# Substitutions in a nanobody modelled against archaeal elongation factor 1-beta

The target is elongation factor 1-beta from Archaea.

Target sequence: MGRVLVTLKILPDGVESNLDELTEKLKNLDVGKFNSIEKEPIAFGLVALKPSYVVEDSGGVSDLLEEKAREIAGVKAAEVVDATLV

Starting nanobody, numbered sequentially along the chain: QVQLQESGGGLVQAGGSLRLSCAASGSTSGIFVMGWYRQAPGKEREFVAAIFDDGETNYADSVKGRFTISRDNAKNTVYLQMNSLKPEDTAVYYCAVLKVDNGPHFYWGQGTQVTVSS

Computed backbone of the complex, before any changes:
């Protein structure tokens, strides 16, 4: 049974969003095991968050991660941007 | 699918003022951020100012206190009031929009020239 390192790209809903609070919520998603999180400046002063998680290689797990991330207050958008067998 | 039309550029003396406008048309639902970038000859395009759908604003340090961004949601139009202009503000100013509808989509205008003479 293989494992996958999935990375999301999270767009906050503003420049003054509490990125530390959002980071803590992203670390505590109930999907797989949190691995790391990086900040990526994008545009307009917005900073995207890129959390990664180790998950079982099963269908639909990436969609579940996106869905759970989108439910967090302060998230404008969430999408998977990388998935690598580990 | 979003078209952006800038206006209000021109030639002005140092210390003067200009007001830029940018009207968005087309598929304008889901516009999250409207703002301005600028590019001087031989330089990289740089952020100037942004206004979010909730009214939050953000400014580059080089323009804080001199430039003011505002938005008329009924007209899908963003404005940049530029006061106390300096020769260093000379650039092509680009309207930019971030729309979110299944992911982020960026749209750019054609640009309007601002020239500040000493």
């Amino acid at each position: 049974m293989g494992r996958v390192l999935v990375t999301l790209k999270i767009l906050p809903d503003g420049v003054e969003s509490n990125l530390d609070e959002l980071t803590e919520k992203l670390k505590n998603l109930d999907v797989g095991k949190f691995n790391s999180i990086e900040k990526e400046p994008i545009a307009f002063g917005l900073v995207a968050l890129k959390p990664s998680y180790v998950v079982e290689d099963s269908g639909g797990v990436s969609d579940l991660l996106e869905e759970k991330a989108r439910e967090i207050a302060g998230v404008k958008a969430a999408e998977v941007v990388d998935a690598t067998l580990v | 699918q979003v078209q952006l039309q800038e206006s209000g550029g021109g030639l002005v003396q140092a210390g003067g003022s200009l007001r830029l406008s940018c009207a968005a048309s087309g598929s304008t639902s889901g516009i999250f951020v409207m703002g301005w970038y600028r590019q001087a000859p031989g330089k990289e395009r740089e952020f100037v100012a942004a206004i979010f759908d909730d009214g939050e604003t953000n400014y580059a340090d080089s323009v804080k206190g001199r430039f003011t961004i505002s938005r008329d949601n009924a007209k899908n139009t963003v404005y940049l009031q530029m006061n106390s202009l300096k020769p260093e503000d000379t650039a092509v100013y680009y309207c930019a929009v971030l729309k979110v509808d299944n992911g982020p989509h960026f749209y750019w205008g054609q640009g309007t020239q601002v020239t500040v003479s000493s």

All structures and outcomes described here are computed predictions, and none has been measured.

## 1. F32K/F106L

Against the starting design, our first template, F32K/F106L gives a large predicted loss. F32 in the binder's CDR1 rests against target L11, D13, L46 and K76, whereas lysine finds no lasting partner. In CDR3, L106 keeps the contacts that phenylalanine makes with target A43 and F44. Binder N58 also loses its hydrogen bond to the target F44 backbone. The contacts point toward position 32, though this step cannot separate the substitutions. Neither is kept.

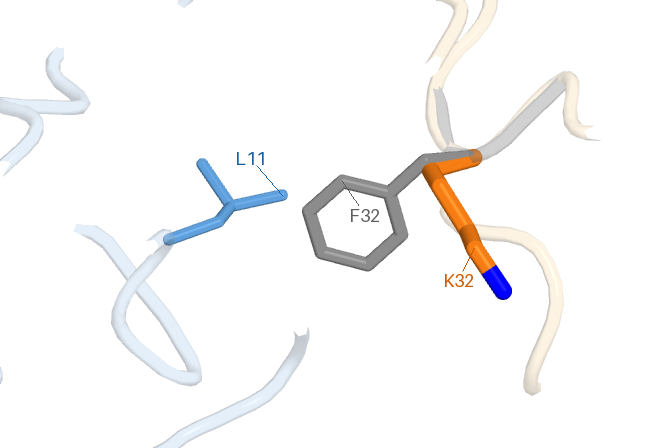
F32K near target L11, with the old binder laid onto the new pose, the old side chain in gray, the new one in orange and the target in blue. Only one of the repeated predictions is pictured each time, with dashes for its possible hydrogen bonds; a bond that most other predictions lack is treated as absent in the text.

## 2. F32K

On its own, F32K comes out far behind in the prediction and is dropped. The nanobody can no longer be placed reliably on the target. A flexible, charged lysine is probably a poor replacement for a ring lying against target L11 and L46, and it may also repel target K76.

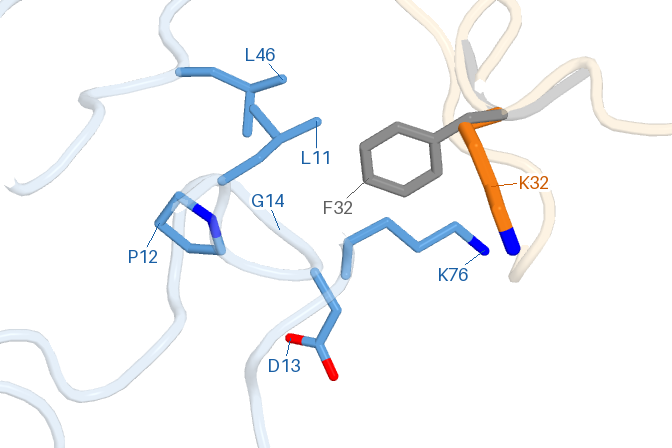
F32K laid onto the earlier design's pose, among target L11, D13, L46 and K76.

## 3. A50L/D53Y

The CDR2 pair A50L/D53Y is predicted to destabilize the complex severely. In the template, binder A50 touches target F44 and binder D53 forms a salt bridge with target K76. The variant's position is too uncertain to read new contacts. Crowding of F44 and loss of the charge pair are both plausible causes. The template stays.

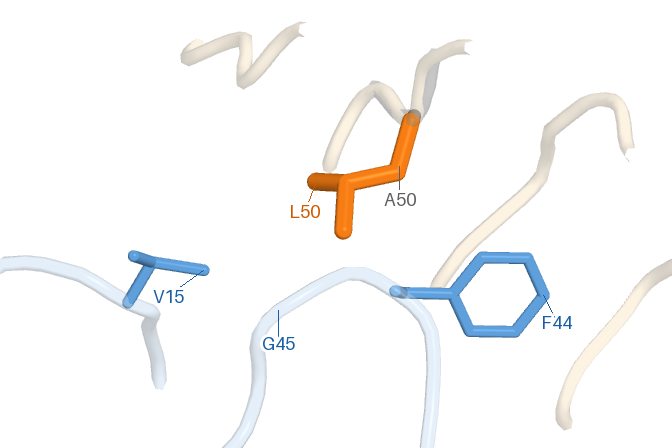
A50L laid onto the earlier design's pose, beside target V15, F44 and G45.

## 4. E56L/F106S

Predicted affinity falls with E56L/F106S, so the pair is set aside. Leucine in CDR2 removes a negative charge close to target E16 but makes no stable contact. Serine at 106 only grazes target A43, where phenylalanine covers both A43 and F44. Binder F52 and N58 also let go of target V15. The lost nonpolar packing may outweigh any relief from charge repulsion.

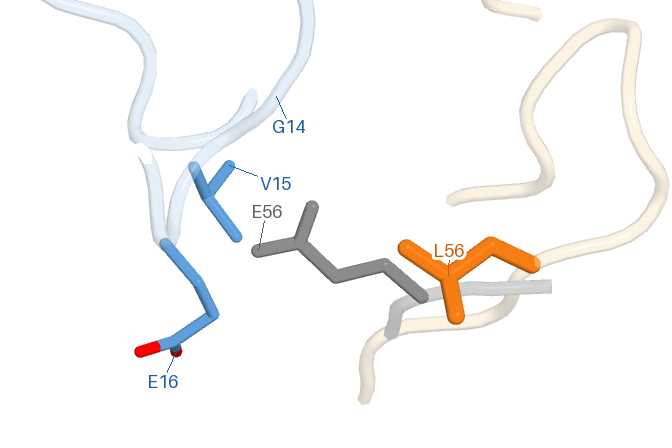
E56L with target G14, V15 and E16.

## 5. G103R

G103R brings a predicted gain. The CDR3 glycine has no consistent contact with the target, while arginine reaches target E79, on a strand, and forms a salt bridge. Binder V100 also comes to lie against target K76. The benefit may come from the charge pair, from a change in loop shape once the flexible glycine is gone, or from both. This variant becomes the template.

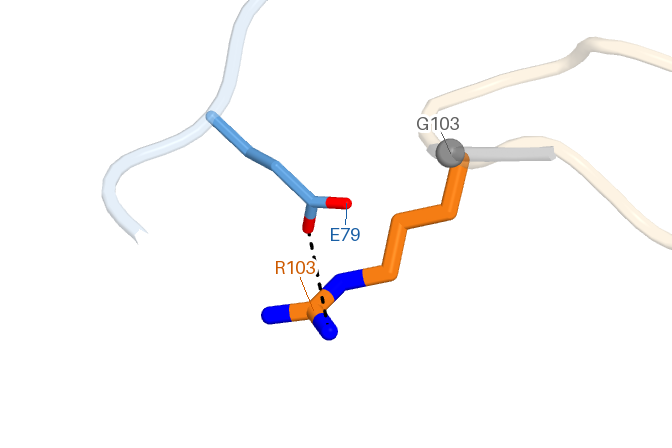
G103R with target E79.

## 6. P104I/F106L

Predicted affinity rises with P104I/F106L, and both CDR3 substitutions are carried forward. Proline only brushes target L11 and E79, but isoleucine settles against K9, L11 and A77 on the target's strands. L106 keeps target A43 and gives up F44. Elsewhere, binder F32 and L98 pick up target L46 and I42 respectively, while CDR2 loses contacts with target G14 and V15.

A branched hydrocarbon suits a patch made of leucine, alanine and a lysine's aliphatic stem. I104 is therefore the likelier contributor, although it is not tested alone.

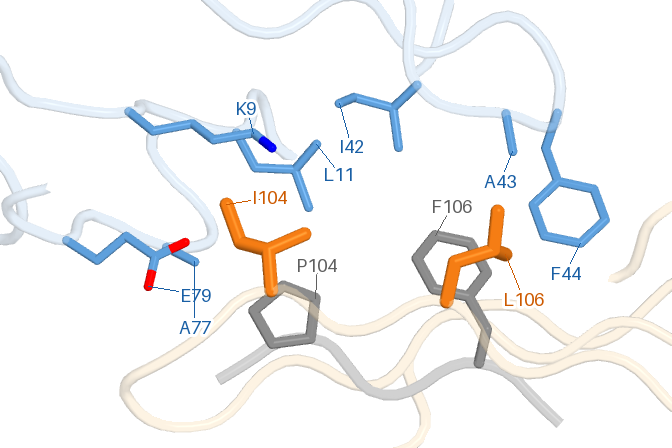
P104I/F106L with target K9, L11, A43, F44, A77 and E79.

## 7. E56R

The charge reversal E56R comes out ahead in the prediction and joins the template. The CDR2 glutamate has no persistent contact at this stage, whereas arginine donates a hydrogen bond to the backbone of target D13. That target loop carries the acidic D13 and E16, so a long, positive side chain plausibly offers both reach and a more suitable charge.

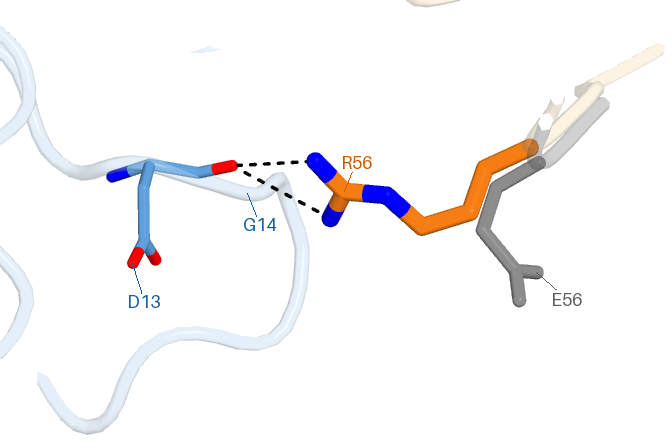
E56R beside target D13 and G14.

## 8. R56S

R56S is a predicted loss. Serine gives up the hydrogen bond to the target D13 backbone and finds nothing in its place, presumably because it is too short. The salt bridge from binder R103 to target E79, which has lapsed in the template, reappears without making up the difference. R56 stays.

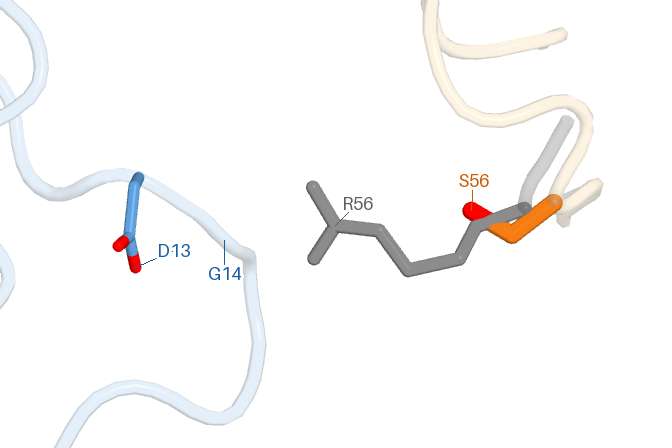
R56S beside target D13 and G14.

## 9. F32L/L98P

Predicted affinity falls steeply with F32L/L98P, and the template is retained. Binder F32 normally lies against target L11, D13, L46 and K76, and L98 in CDR3 against target I42 and F44. No dependable arrangement of the complex emerges for the variant. Leucine lacks the ring's broad face, and proline may distort the start of CDR3, so either could be responsible.

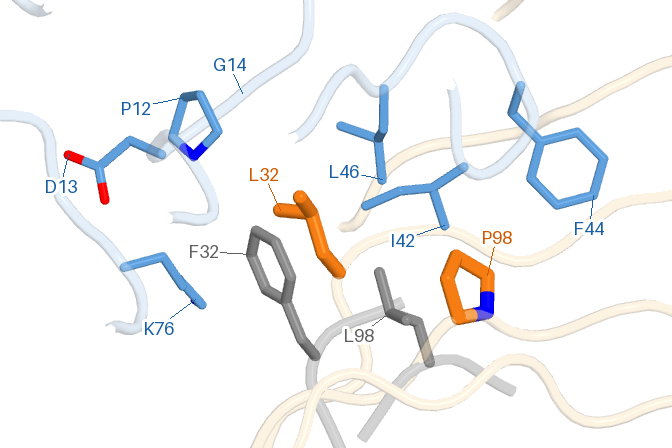
F32L/L98P with target D13, I42, F44, L46 and K76.

## 10. L98R/I104Y

L98R/I104Y produces a large predicted loss and is discarded. Arginine at 98 still touches target F44 but no longer I42. Tyrosine at 104 loses the isoleucine's packing with target K9, L11 and A77, along with the hydrogen bond from its own backbone to target E79. Renewed CDR2 contacts with target V15 and F44 do not compensate. A charge in a nonpolar site and a ring too bulky for the strand patch may both contribute.

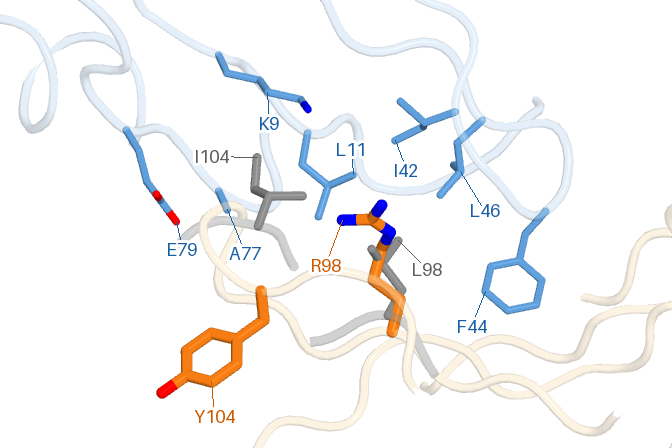
L98R/I104Y with target K9, L11, I42, F44, A77 and E79.

## 11. A50Q

A50Q comes out behind in the prediction. Glutamine keeps alanine's contact with target F44 and adds a hydrogen bond to that residue's backbone. However, binder F52, V100 and I104 part from target L46, K76 and A77 respectively. Making room for the longer side chain appears to shift the interface, at a cost greater than the new bond is worth. Alanine remains.

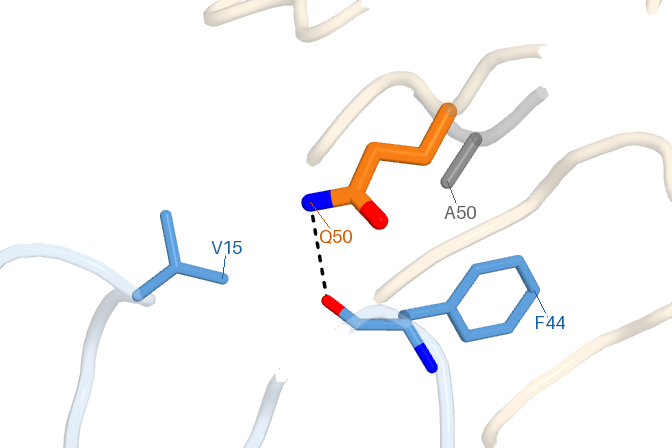
A50Q next to target V15 and F44.

## 12. V33I

V33I leaves predicted affinity essentially unchanged. The larger CDR1 residue keeps its contact with target F44 and extends to L46, but binder F52 loses its own contact with L46. This looks like an even exchange between two binder side chains, and the template keeps valine.

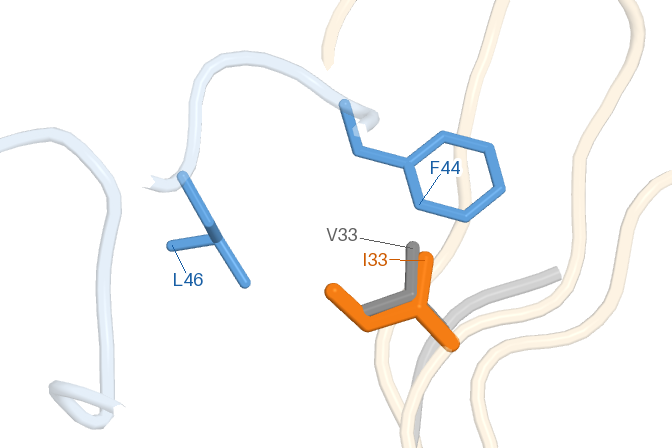
V33I next to target F44 and L46.

## 13. N58Y/R103P

N58Y/R103P is predicted to stabilize the complex and becomes the template. In CDR2, asparagine by now only skims target V15 and F44, while tyrosine packs against V15. At 103, arginine and proline alike make only glancing contact with target E79, so no steady salt bridge is sacrificed. Binder N102 gains contact with target E79, and binder L106 with target F44.

The tyrosine ring may give the valine better cover, and proline may hold CDR3 in a useful shape. Their shares of the gain cannot be separated.

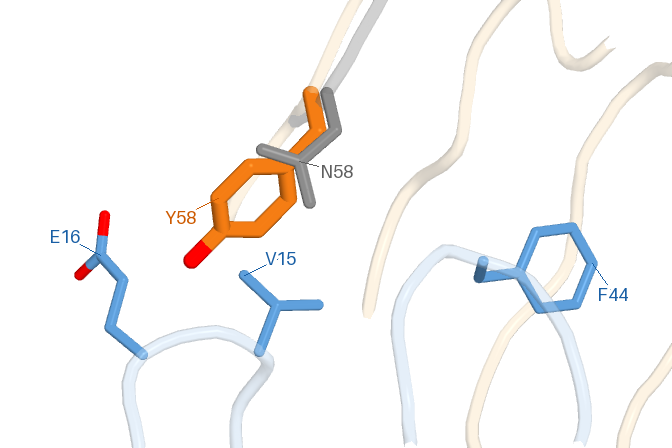
N58Y with target V15, E16 and F44.

## 14. F32P

A large predicted loss follows from F32P. Proline retains the contact with target K76 but leaves L11, D13 and L46, and binder V100 slips off target K76. A new salt bridge between binder R56 and target D13 does not rescue the variant. As with lysine in step 2, the likely cause is removal of a ring that spans this patch. F32 is retained.

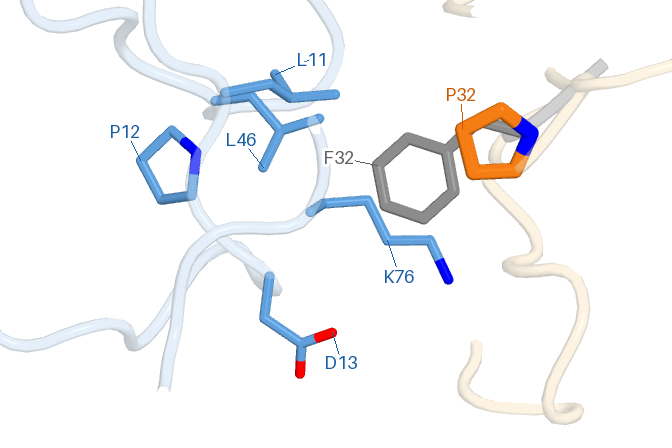
F32P among target L11, D13, L46 and K76.

## 15. G35L/L98Q

G35L/L98Q lands far behind the template in the prediction and is not kept. G35, at the end of CDR1, lightly touches target F44, while leucine there makes no sustained contact. Glutamine at 98 trades leucine's packing with target I42 and F44 for marginal contact with L11, I42 and L46. Binder V33, Y37 and A50 all lose their packing with F44 too. The pocket around that ring seems to come apart, through added bulk at 35, polarity at 98, or both.

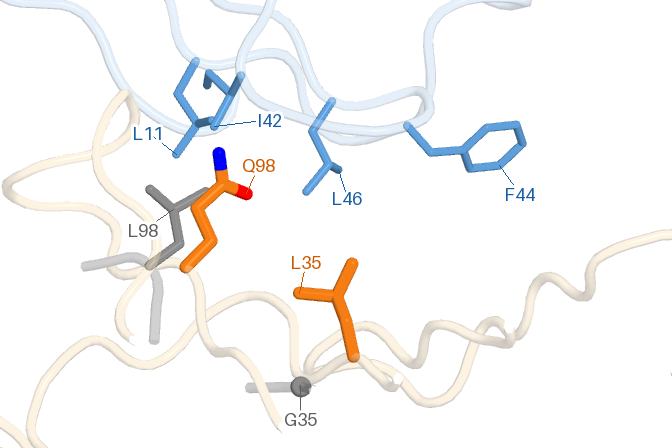
G35L/L98Q with target L11, I42, F44 and L46.

## 16. F52Y/Y58L

F52Y/Y58L comes out about level in the prediction. At 52 in CDR2, packing with target L46 gives way to contact with target G14 and a hydrogen bond to the V15 backbone. Leucine at 58 lies against target V15, as tyrosine does, and binder R56 gains a salt bridge with target E16. The added polar contacts bring no net benefit, perhaps because they compete with water. The template is unchanged.

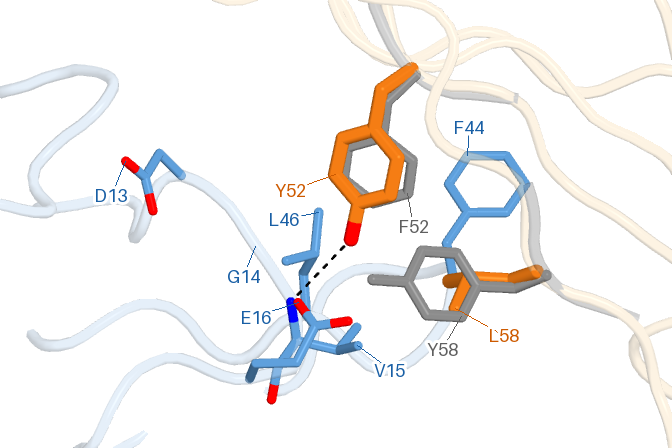
F52Y/Y58L with target G14, V15, E16 and L46.

## 17. F52Y/L98F

With F52Y/L98F, predicted affinity falls sharply, and neither substitution is adopted. Y52 again moves from target L46 to G14, this time without the hydrogen bond. F98 keeps target I42 and F44 and adds L11 and L46, while binder L106 loses target F44. These contacts do not explain so large a loss. Since F52Y is tolerated in step 16, an awkward fit of the ring at 98 is a reasonable but unproven suspect.

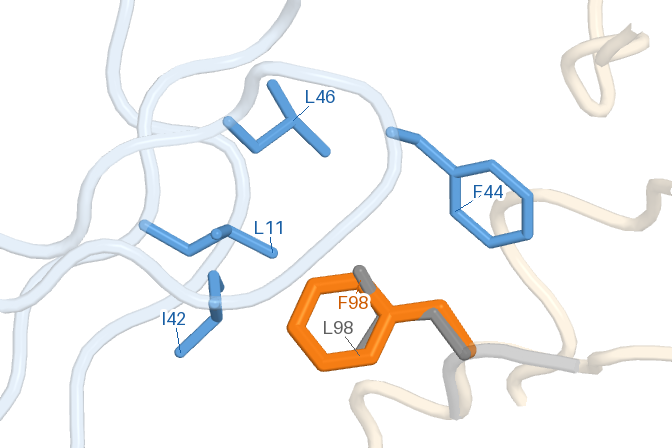
L98F among target L11, I42, F44 and L46.

## 18. Y58H

Y58H makes no appreciable difference to predicted affinity. Histidine rests against target V15 just as tyrosine does, which suggests that this contact needs neither the larger ring nor its hydroxyl. The template keeps Y58.

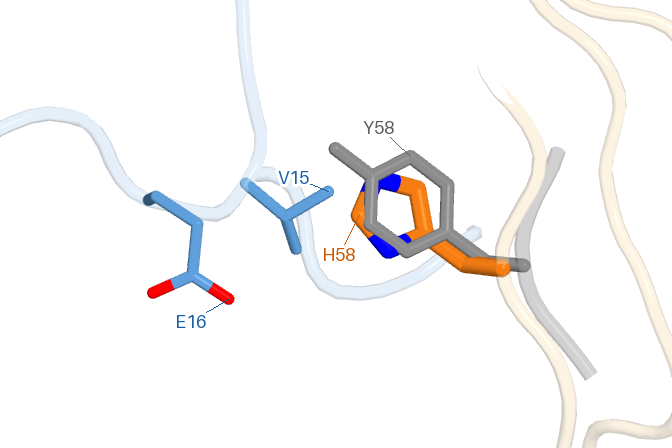
Y58H beside target V15 and E16.

## The final design and what the predictions favor

The best design is the template from step 13. It carries E56R/N58Y/G103P/P104I/F106L and comes out far ahead of the start in the prediction, with a confidently modelled interface.

Final sequence: QVQLQESGGGLVQAGGSLRLSCAASGSTSGIFVMGWYRQAPGKEREFVAAIFDDGRTYYADSVKGRFTISRDNAKNTVYLQMNSLKPEDTAVYYCAVLKVDNPIHLYWGQGTQVTVSS

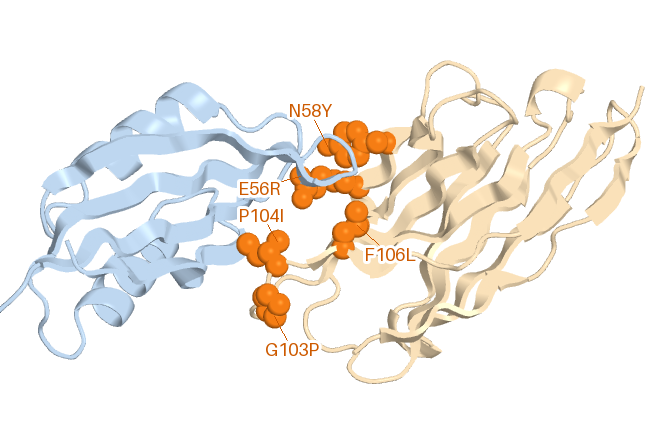
The whole final complex, with the target in pale blue, the binder in pale orange and the side chains that differ from the start as orange spheres.

The predictions favor a close-fitting, nonpolar pocket for target F44. Binder V33, Y37, F47, A50, A96, L98 and L106 line it, and the framework residue Y37 also hydrogen-bonds to the F44 backbone. Small residues are preferred at binder positions 35 and 50, and leucine at 98, although the evidence at 35 and 98 comes only from paired substitutions. Beside this pocket, binder position 32 favors phenylalanine, spanning target L11, D13, L46 and K76. Every variant that replaces F32 or L98 shows a large predicted loss.

The predicted gains come from around this core. Binder position 56 favors arginine, long and positive, facing the target's acidic loop. The best design also has a branched aliphatic residue at 104 against target K9, L11 and A77, proline in place of glycine at 103, and the original D53 paired with target K76. Position 58 is more permissive: tyrosine, histidine and, alongside F52Y, leucine all cover target V15 with similar predicted results.

The predictions argue against removing the ring at 32 and against bringing bulk, charge or polar groups into the pocket for target F44. In these models, an extra hydrogen bond or salt bridge does not make up for disturbed nonpolar packing.